Design review: a minibinder against a NAC domain

The starting design was a 68-residue minibinder that laid its β-sheet against a NAC domain-containing protein from flowering plants (Mesangiospermae). All structures and binding changes described here were computational predictions, not experimental observations.

Target sequence: MAPVGLPPGFRFHPTDEELVNYYLKRKIHGLHIELDIIPEVDLYKCEPWDLAEKSFLPSRDPEWYFFGPRDRKYPNGFRTNRATRAGYWKSTGKDRRVMTQQHHGGGGAGGGARAIGMKKTLVYYRGRAPQGVRTDWVMHEYRLDDKDSEDTIAIQVCIITFIL

Starting design: MPKIFKMRAQNLETGEPVYLYVVKISEEEFEKVKNVMKFHYARQKDGYVVFFENEEEVRRFLRELERQ

A model of the two together, with the target as the first chain:
């Protein structure tokens, strides 16, 4: 029986910077991703508990990575709908900037960090908004911060996790 | 000579970051070896990636794959 996944004792653990600046950026621009191990999933057509089986990296840790549609907006562009059949994702706080971590000998003057994207954290609720019941499912959505392409950027990378 | 990549992982025992060695193989190559070799792998969109902790393991795998 061939073992699937990383060697015992290891897990896939890209940084926020790597997720945005390598995986997402290449995906959006149609560039080749050498380690193409993050599948595409329409997260709003799946319940969170069904997502583990869609991952290319089965893991004992409840953490899975997906590319998916960025935001489903109504035709007027003012709202996003993050509902699934059984519930909905709701933002839990302010979006956070994803920064580069470029180091040039311990950093200080001249080693400026730059914002390269945004990270949003959401919690899944079962039922219909706003009366849903909070679950232990969490999503982190990462998006590229590129103003010149805002109307054409339709892809984000997501981490789905179950917090025990 | 197949290309060897590195992938950032986390050592779960220490919490420290570590890079694993990664080799891509085709569907055809995977079918040749899946029942005769032991290795850690994951599916890609097109083919498979195989994971190793060091370069010596990579070299042994590639040599054996060529023999199959």
């Amino acid at each position: 029986m061939a073992p699937v996944g990383l060697p015992p004792g290891f897990r896939f653990h890209p940084t926020d910077e790597e997720l945005v600046n390598y995986y997402l950026k290449r995906k959006i621009h149609g560039l080749h991703i050498e380690l193409d191990i993050i599948p595409e999933v329409d997260l709003y057509k799946c319940e969170p508990w069904d997502l583990a089986e869609k991952s290319f990296l089965p893991s004992r840790d409840p953490e899975w990575y997906f590319f998916g549609p960025r935001d489903r907006k109504y035709p007027n562009g003012f709202r996003t709908n993050r509902a699934t059949r059984a519930g909905y994702w709701k933002s839990t706080g302010k979006d956070r900037r994803v920064m580069t971590q470029q180091h040039h000998g311990g950093g200080g003057a001249g080693g400026g960090a730059r914002a390269i994207g945004m990270k949003k954290t959401l919690v899944y609720y079962r039922g219909r908004a706003p009366q849903g019941v909070r679950t232990d499912w969490v999503m982190h959505e990462y998006r590229l911060d590129d103003k010149d392409s805002e109307d054409t950027i339709a892809i984000q990378v997501c981490i789905i996790t179950f917090i025990l | 000579m197949p290309k060897i990549f590195k992938m950032r992982a986390q050592n779960l025992e220490t919490g420290e970051p570590v890079y694993l060695y990664v080799v891509k193989i085709s569907e055809e190559e995977f079918e040749k070896v899946k029942n005769v070799m032991k290795f850690h792998y994951a599916r890609q969109k097109d083919g498979y990636v195989v994971f190793f902790e060091n370069e010596e393991e990579v070299r042994r795998f590639l040599r054996e794959l060529e023999r199959q």

The binder's first strand and following loop paired with the backbone of target Gly9, Arg11 and His13, while its third strand paired with target Pro3 and Gly5. Between them, binder Met7, Val18, Leu20, Val22 and Phe51 covered a hydrophobic surface that included target Leu6, Phe10, Phe12 and Leu35. Each round mutated the incumbent, the best design up to that point. Residues below belong to the binder unless marked as the target's.

Round 1. With Gln10Arg + Val22Thr, the binder was expected to bind less tightly. On the first strand, Arg10 kept the backbone pairing and gained a hydrogen bond to target His13, but replaced glutamine's side-chain bond to target Arg11 with a nearby like charge. Thr22 brought a hydroxyl to the hydrophobic target Leu35. Either could have been costly.

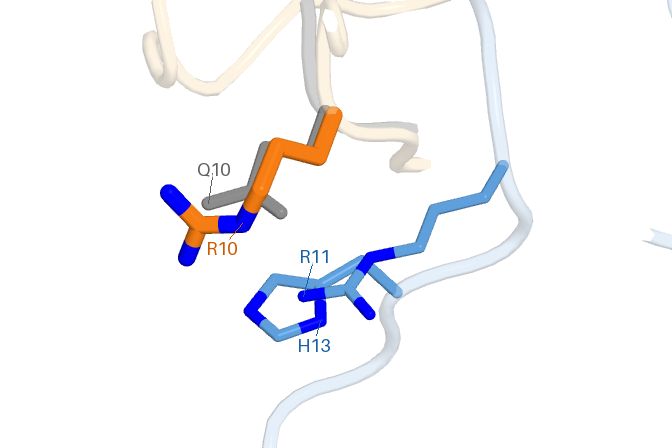
Gln10Arg beside target Arg11 and His13, with the old side chain gray, the new one orange and target residues blue. The close-ups each come from a single predicted structure, whose polar contacts are dashed; the discussion ignores those that don't recur across predictions.

Round 2. Leu20Ile had a predicted effect on binding that was neutral. This second-strand position kept target Phe10 but lost target Leu6. Arg8 gained a salt bridge to target Glu18 while losing its backbone bond to target His13, so gains and losses may have cancelled. The incumbent stayed.

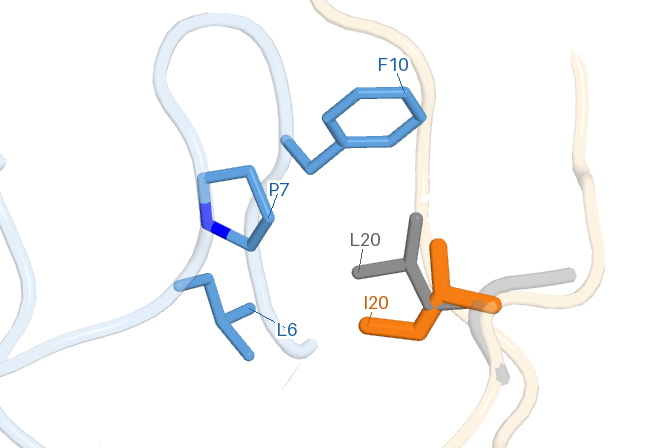
Leu20Ile with target Leu6, Pro7 and Phe10.

Round 3. One would have expected His40Trp + Arg43Pro to bind about as tightly as the incumbent. On the third strand, Trp40 added target Gly5 to histidine's contacts, and Pro43 settled against target Phe56, which arginine had only grazed. Arg8's backbone bond to target His13 disappeared, perhaps offsetting the extra packing. Neither mutation was kept.

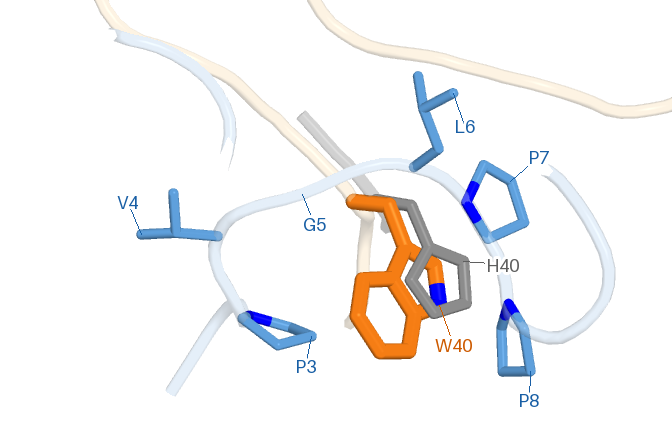
His40Trp along target Pro3 through Pro8.

Round 4. The Val49Trp variant was modelled as neither stronger nor weaker than the incumbent. Valine on the fourth strand had scarcely reached the target, whereas tryptophan lay against target Leu35, Asp36 and Ile37. The added contact brought no evident benefit, and valine stayed.

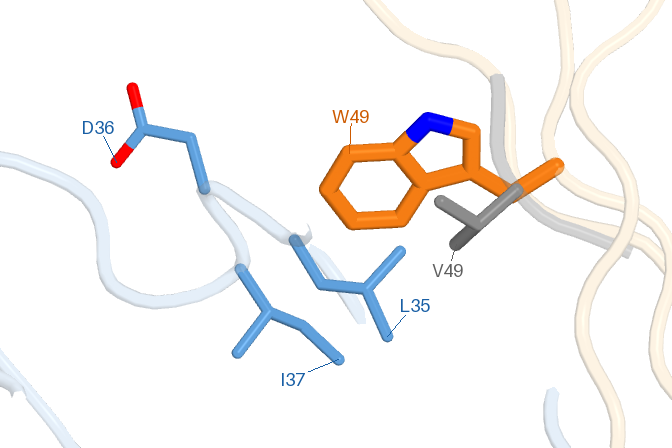
Val49Trp with target Leu35, Asp36 and Ile37.

Round 5. With Met7Phe, weaker binding was predicted. The first-strand ring retained methionine's partners, target Leu6, Phe12 and Leu35, and added target Ile37. However, Leu20, Val22 and His40 each lost a contact, suggesting that a rigid ring displaced neighbors that flexible methionine had accommodated.

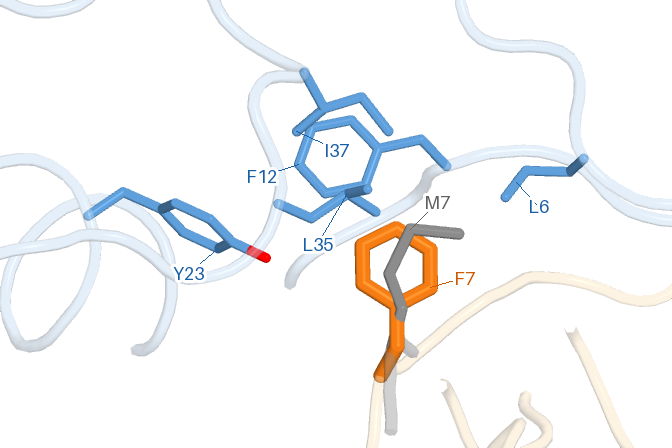
Met7Phe among target Leu6, Phe12, Tyr23, Leu35 and Ile37.

Round 6. Phe5Leu + His40Tyr was computed to favor binding, and the variant became the incumbent. Leu5, on the first strand, kept target Glu34 but let go of target Leu35. Tyr40 met the same target residues as histidine: Pro3, Leu6, Pro7 and Pro8. Lys3 gained a salt bridge to target Glu34, and Met7 reached target Ile37. Tyrosine generally stacks well against prolines, but neither mutation was tested alone.

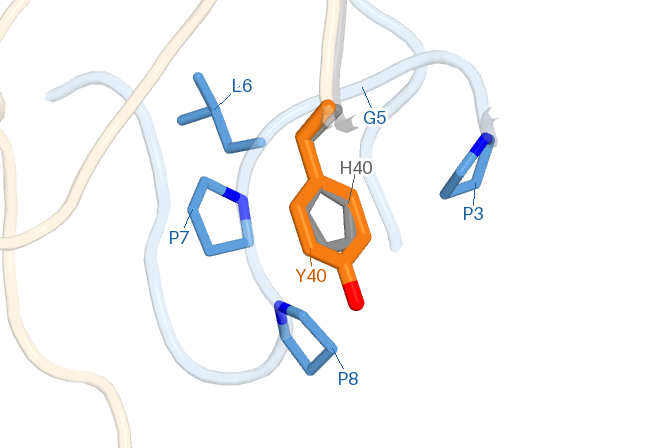
His40Tyr with target Pro3, Gly5, Leu6, Pro7 and Pro8.

Round 7. One would have expected Asn11His + Leu20Ala to bind far more weakly than the incumbent. Asn11 had rested on target Phe10, while His11 only brushed target Gly9. Ala20 kept target Phe10 but lost target Leu6. Since isoleucine had lost that same contact harmlessly, the likelier causes were a cavity left by alanine, the change at position 11, or both.

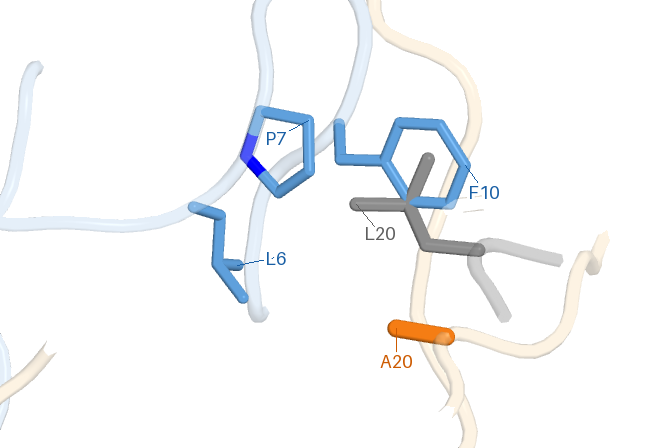
Leu20Ala with target Leu6, Pro7 and Phe10.

Round 8. The Glu53Trp variant was the weaker predicted binder. This loop position touched target Pro7 and Phe10 both before and after. Meanwhile Leu20 lost target Phe10, Phe39 lost target Ala2, and Tyr41 lost its backbone bond to target Pro3. The bulky ring may have pushed the sheet out of position.

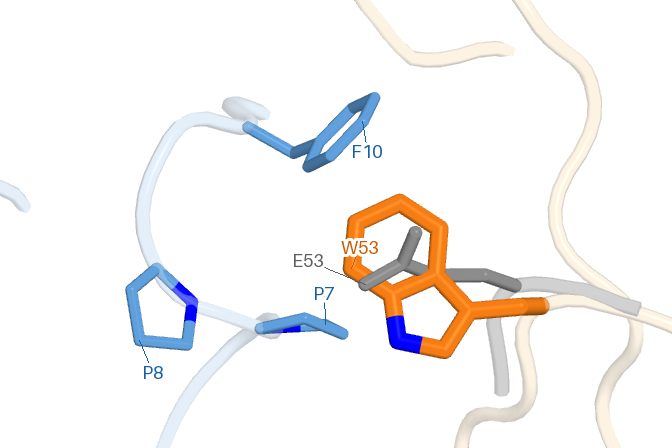
Glu53Trp with target Pro7, Pro8 and Phe10.

Round 9. With Arg8Pro, the binder was expected to bind more tightly, and the mutation was carried forward. Arginine had extended toward target Thr15 and Glu18. Proline instead nestled against target Phe12 and Pro14 while preserving the backbone bond to target His13. Its ring probably helped by fitting closely and restraining the first strand in a shape suited to pairing.

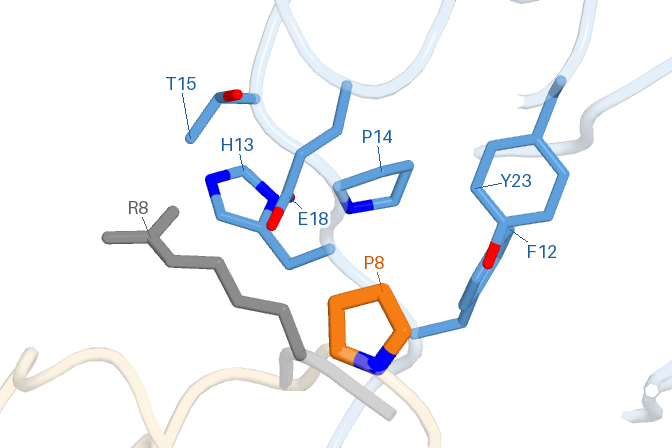
Arg8Pro with target Phe12, His13, Pro14, Thr15 and Glu18.

Round 10. Pro8Phe + Ala9Met + Leu12Ile + Arg43Gln had an unfavorable predicted effect. Phe8 reached target Glu18 but gave up proline's contacts, including the backbone bond. Met9 pressed against target Leu6, Arg11 and Phe12, where alanine had made little contact, and Met7 lost target Leu6. Ile12 and Gln43 behaved like their predecessors. Disturbance of the first strand was a plausible cause.

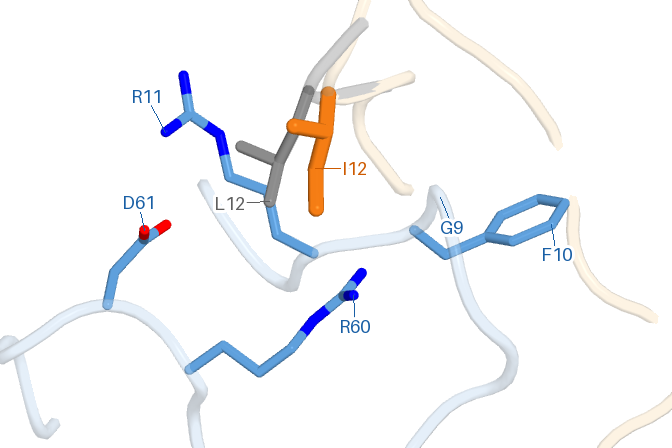
Leu12Ile with target Gly9, Phe10 and Arg11.

Round 11. One would have expected Met7Phe + Leu12Val + Val18Glu + Ala42Val to bind more weakly than the incumbent. Phe7 additionally reached target Leu57, and Val42 moved from target Phe56 to target Gly5, Leu57 and Pro58. The shorter Val12 lost target Phe10, while Glu18 placed a charge against that ring. The result agreed with round 5, though blame could not be assigned.

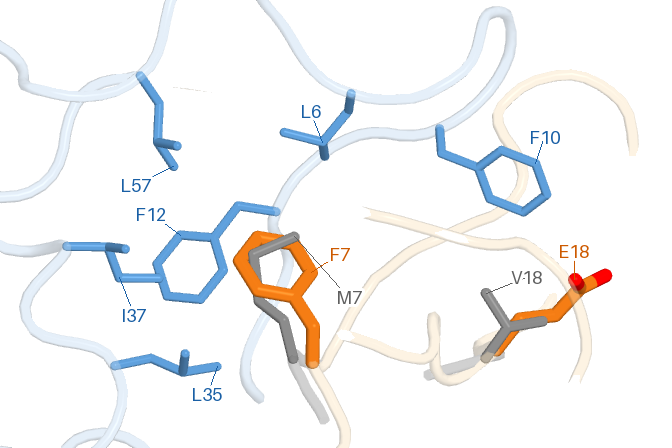
Met7Phe and Val18Glu with target Leu6, Phe10, Phe12, Leu35, Ile37 and Leu57.

Round 12. The Lys6Arg variant was modelled as equal in strength to the incumbent. Lysine on the first strand had only skimmed target Leu35, and arginine made no lasting contact, consistent with a position outside the interface. Lysine stayed.

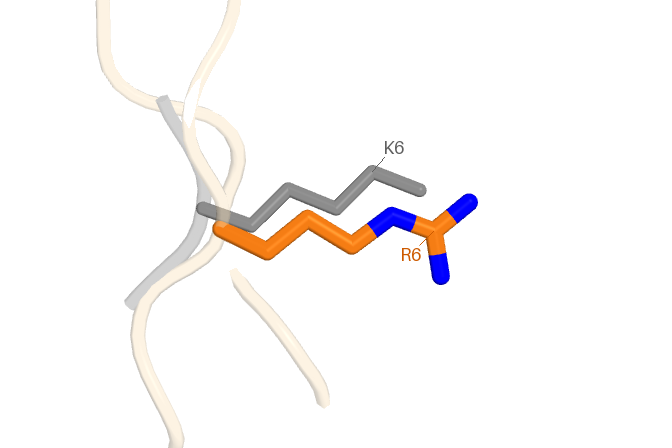
Lys6Arg, with no target residue close enough to be drawn.

Round 13. With Val18Ile + Tyr19Ala + Val22Glu + Tyr41Lys, the binder was expected to bind far less tightly. It also adopted a different pose. Position 18 left target Phe10, Ala19 lacked tyrosine's hydrogen bond to target Glu18, and Glu22 traded target Leu35 for a salt bridge to target Arg126. Lys41 lost tyrosine's packing and backbone pairing along the target's N-terminus. Changing so many anchors together probably undid the original site.

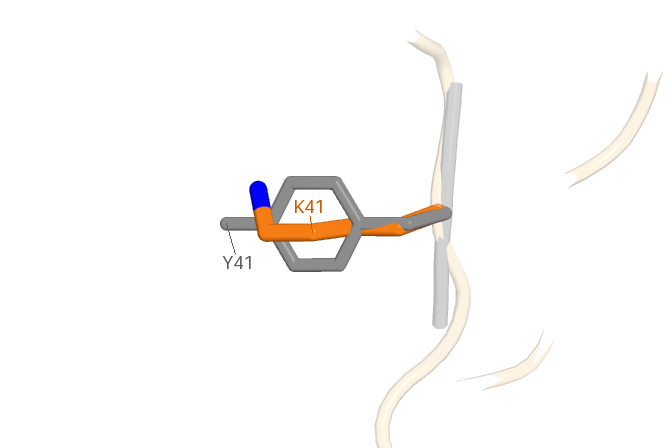
Tyr41Lys, with the old binder laid onto the new pose and no target residue close enough to be drawn.

Round 14. Ala9Glu was computed to be strongly unfavorable, and the complex could not be placed reliably. Alanine had sat within the paired first strand, lightly touching target Arg11, Phe12 and His13. Methionine's contacts in round 10 suggested that longer side chains here point into the hydrophobic patch, where burying a carboxylate would be costly.

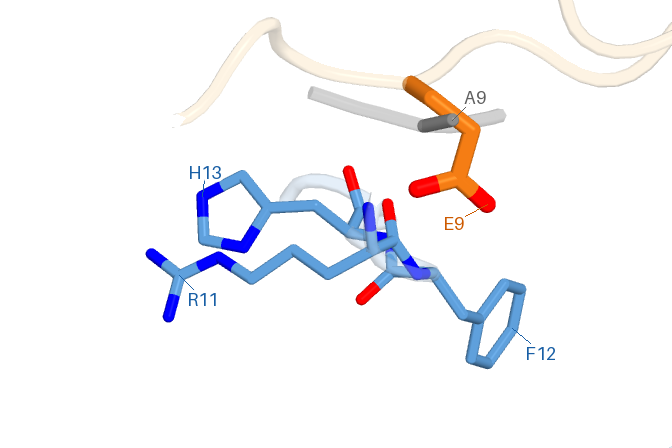
Ala9Glu laid onto the earlier design's pose, with target Arg11, Phe12 and His13.

Round 15. One would have expected Leu20Tyr to bind far more weakly than the incumbent. No dependable pose emerged, so tyrosine's contacts were unknown. Leucine had lain against target Leu6 and Phe10. Together with the isoleucine and alanine variants, this suggested a space sized for a medium aliphatic side chain.

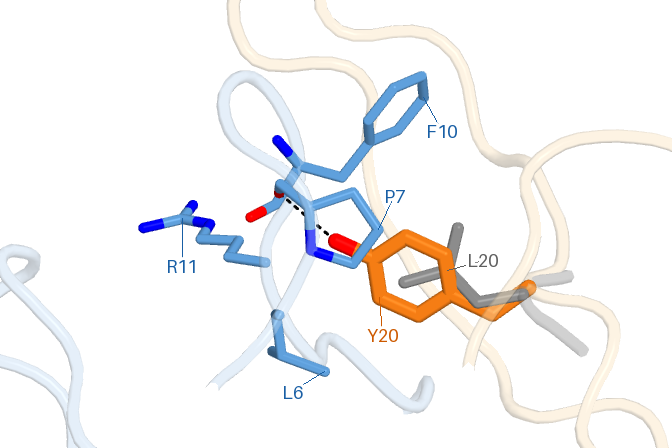
Leu20Tyr with target Leu6, Pro7, Phe10 and Arg11.

Round 16. The Pro17Asp + Ser26Thr + Ala42Leu + Val49Ala variant was the stronger predicted binder and became the incumbent. Asp17 only grazed target His13, and Thr26 stayed clear of the interface. Leu42 met target Gly5 in place of target Phe56, while Ala49 largely withdrew from target Leu35. Lys34 gained a backbone bond to target Ala2, and Lys24 reached target Leu35. The sheet may have reseated, but the contacts singled out no mutation.

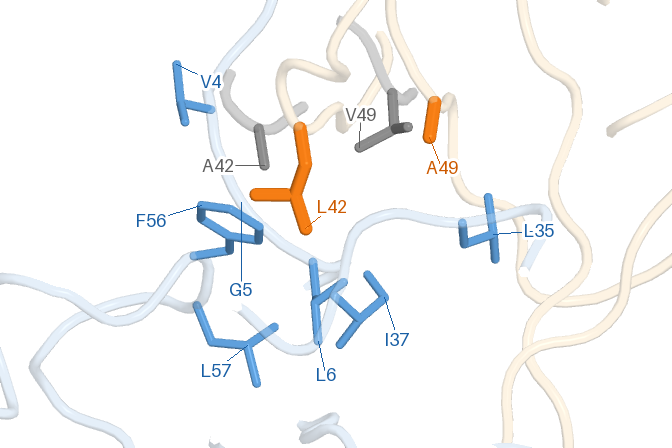
Ala42Leu and Val49Ala with target Gly5, Leu35, Ile37, Phe56 and Leu57.

Round 17. With Asn11Phe + Asn35Val + Phe39Val + Phe51Ile, binding was expected to remain about as tight. Phe11 added target Gly9 to its contact with target Phe10, and Ile51 preserved phenylalanine's contacts with target Leu6 and Pro7. In the loop, Val35 and Val39 retreated from target Met1 and Ala2, and Lys34's backbone bond was lost. These changes may have balanced, and none was kept.

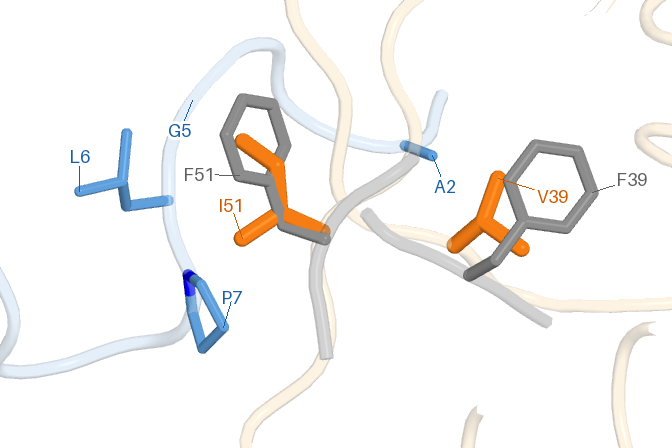
Phe51Ile and Phe39Val with target Ala2, Gly5, Leu6 and Pro7.

The best design overall came from round 16 and carried Phe5Leu + Arg8Pro + Pro17Asp + Ser26Thr + His40Tyr + Ala42Leu + Val49Ala. It was predicted to bind far better than the starting design, with a confidently modelled interface.

Final design: MPKILKMPAQNLETGEDVYLYVVKITEEEFEKVKNVMKFYYLRQKDGYAVFFENEEEVRRFLRELERQ

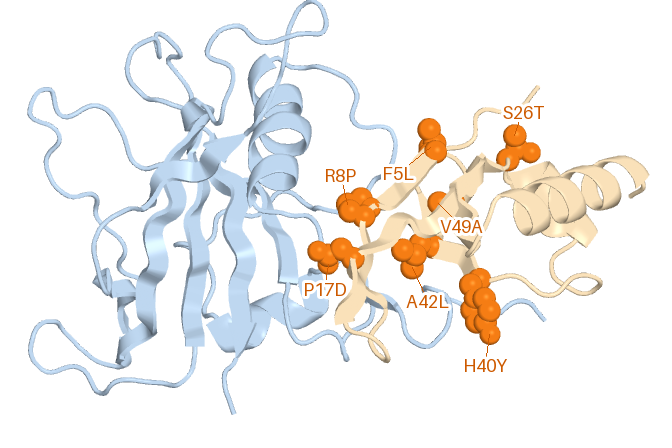
The whole final complex, with the target pale blue, the binder pale orange and side chains that differ from the start as orange spheres.

The predictions favored a binder that paired with the target's backbone in two places: through positions 8, 10 and 12 to target His13, Arg11 and Gly9, and through Tyr41 to target Pro3 and Gly5. Proline at 8 was the only gain traced to a single mutation. Between these anchors, the target's hydrophobic surface was best served by flexible methionine at 7, small alanine at 9, leucine or isoleucine at 20, and nonpolar residues at 18, 22 and 51. Tyr40 against the target's prolines and Lys3 beside target Glu34 completed the interface, though their separate contributions were untested.

The predictions argued against aromatic rings at 7 and 20, tryptophan at 53 and glutamate at 9. Evidence from combined mutations also cautioned against arginine at 10, polar residues at 18 or 22, alanine at 20 and lysine at 41. Added bulk often made new contacts without improving predicted binding, so the target appeared to favor close fit that left the backbone pairing intact.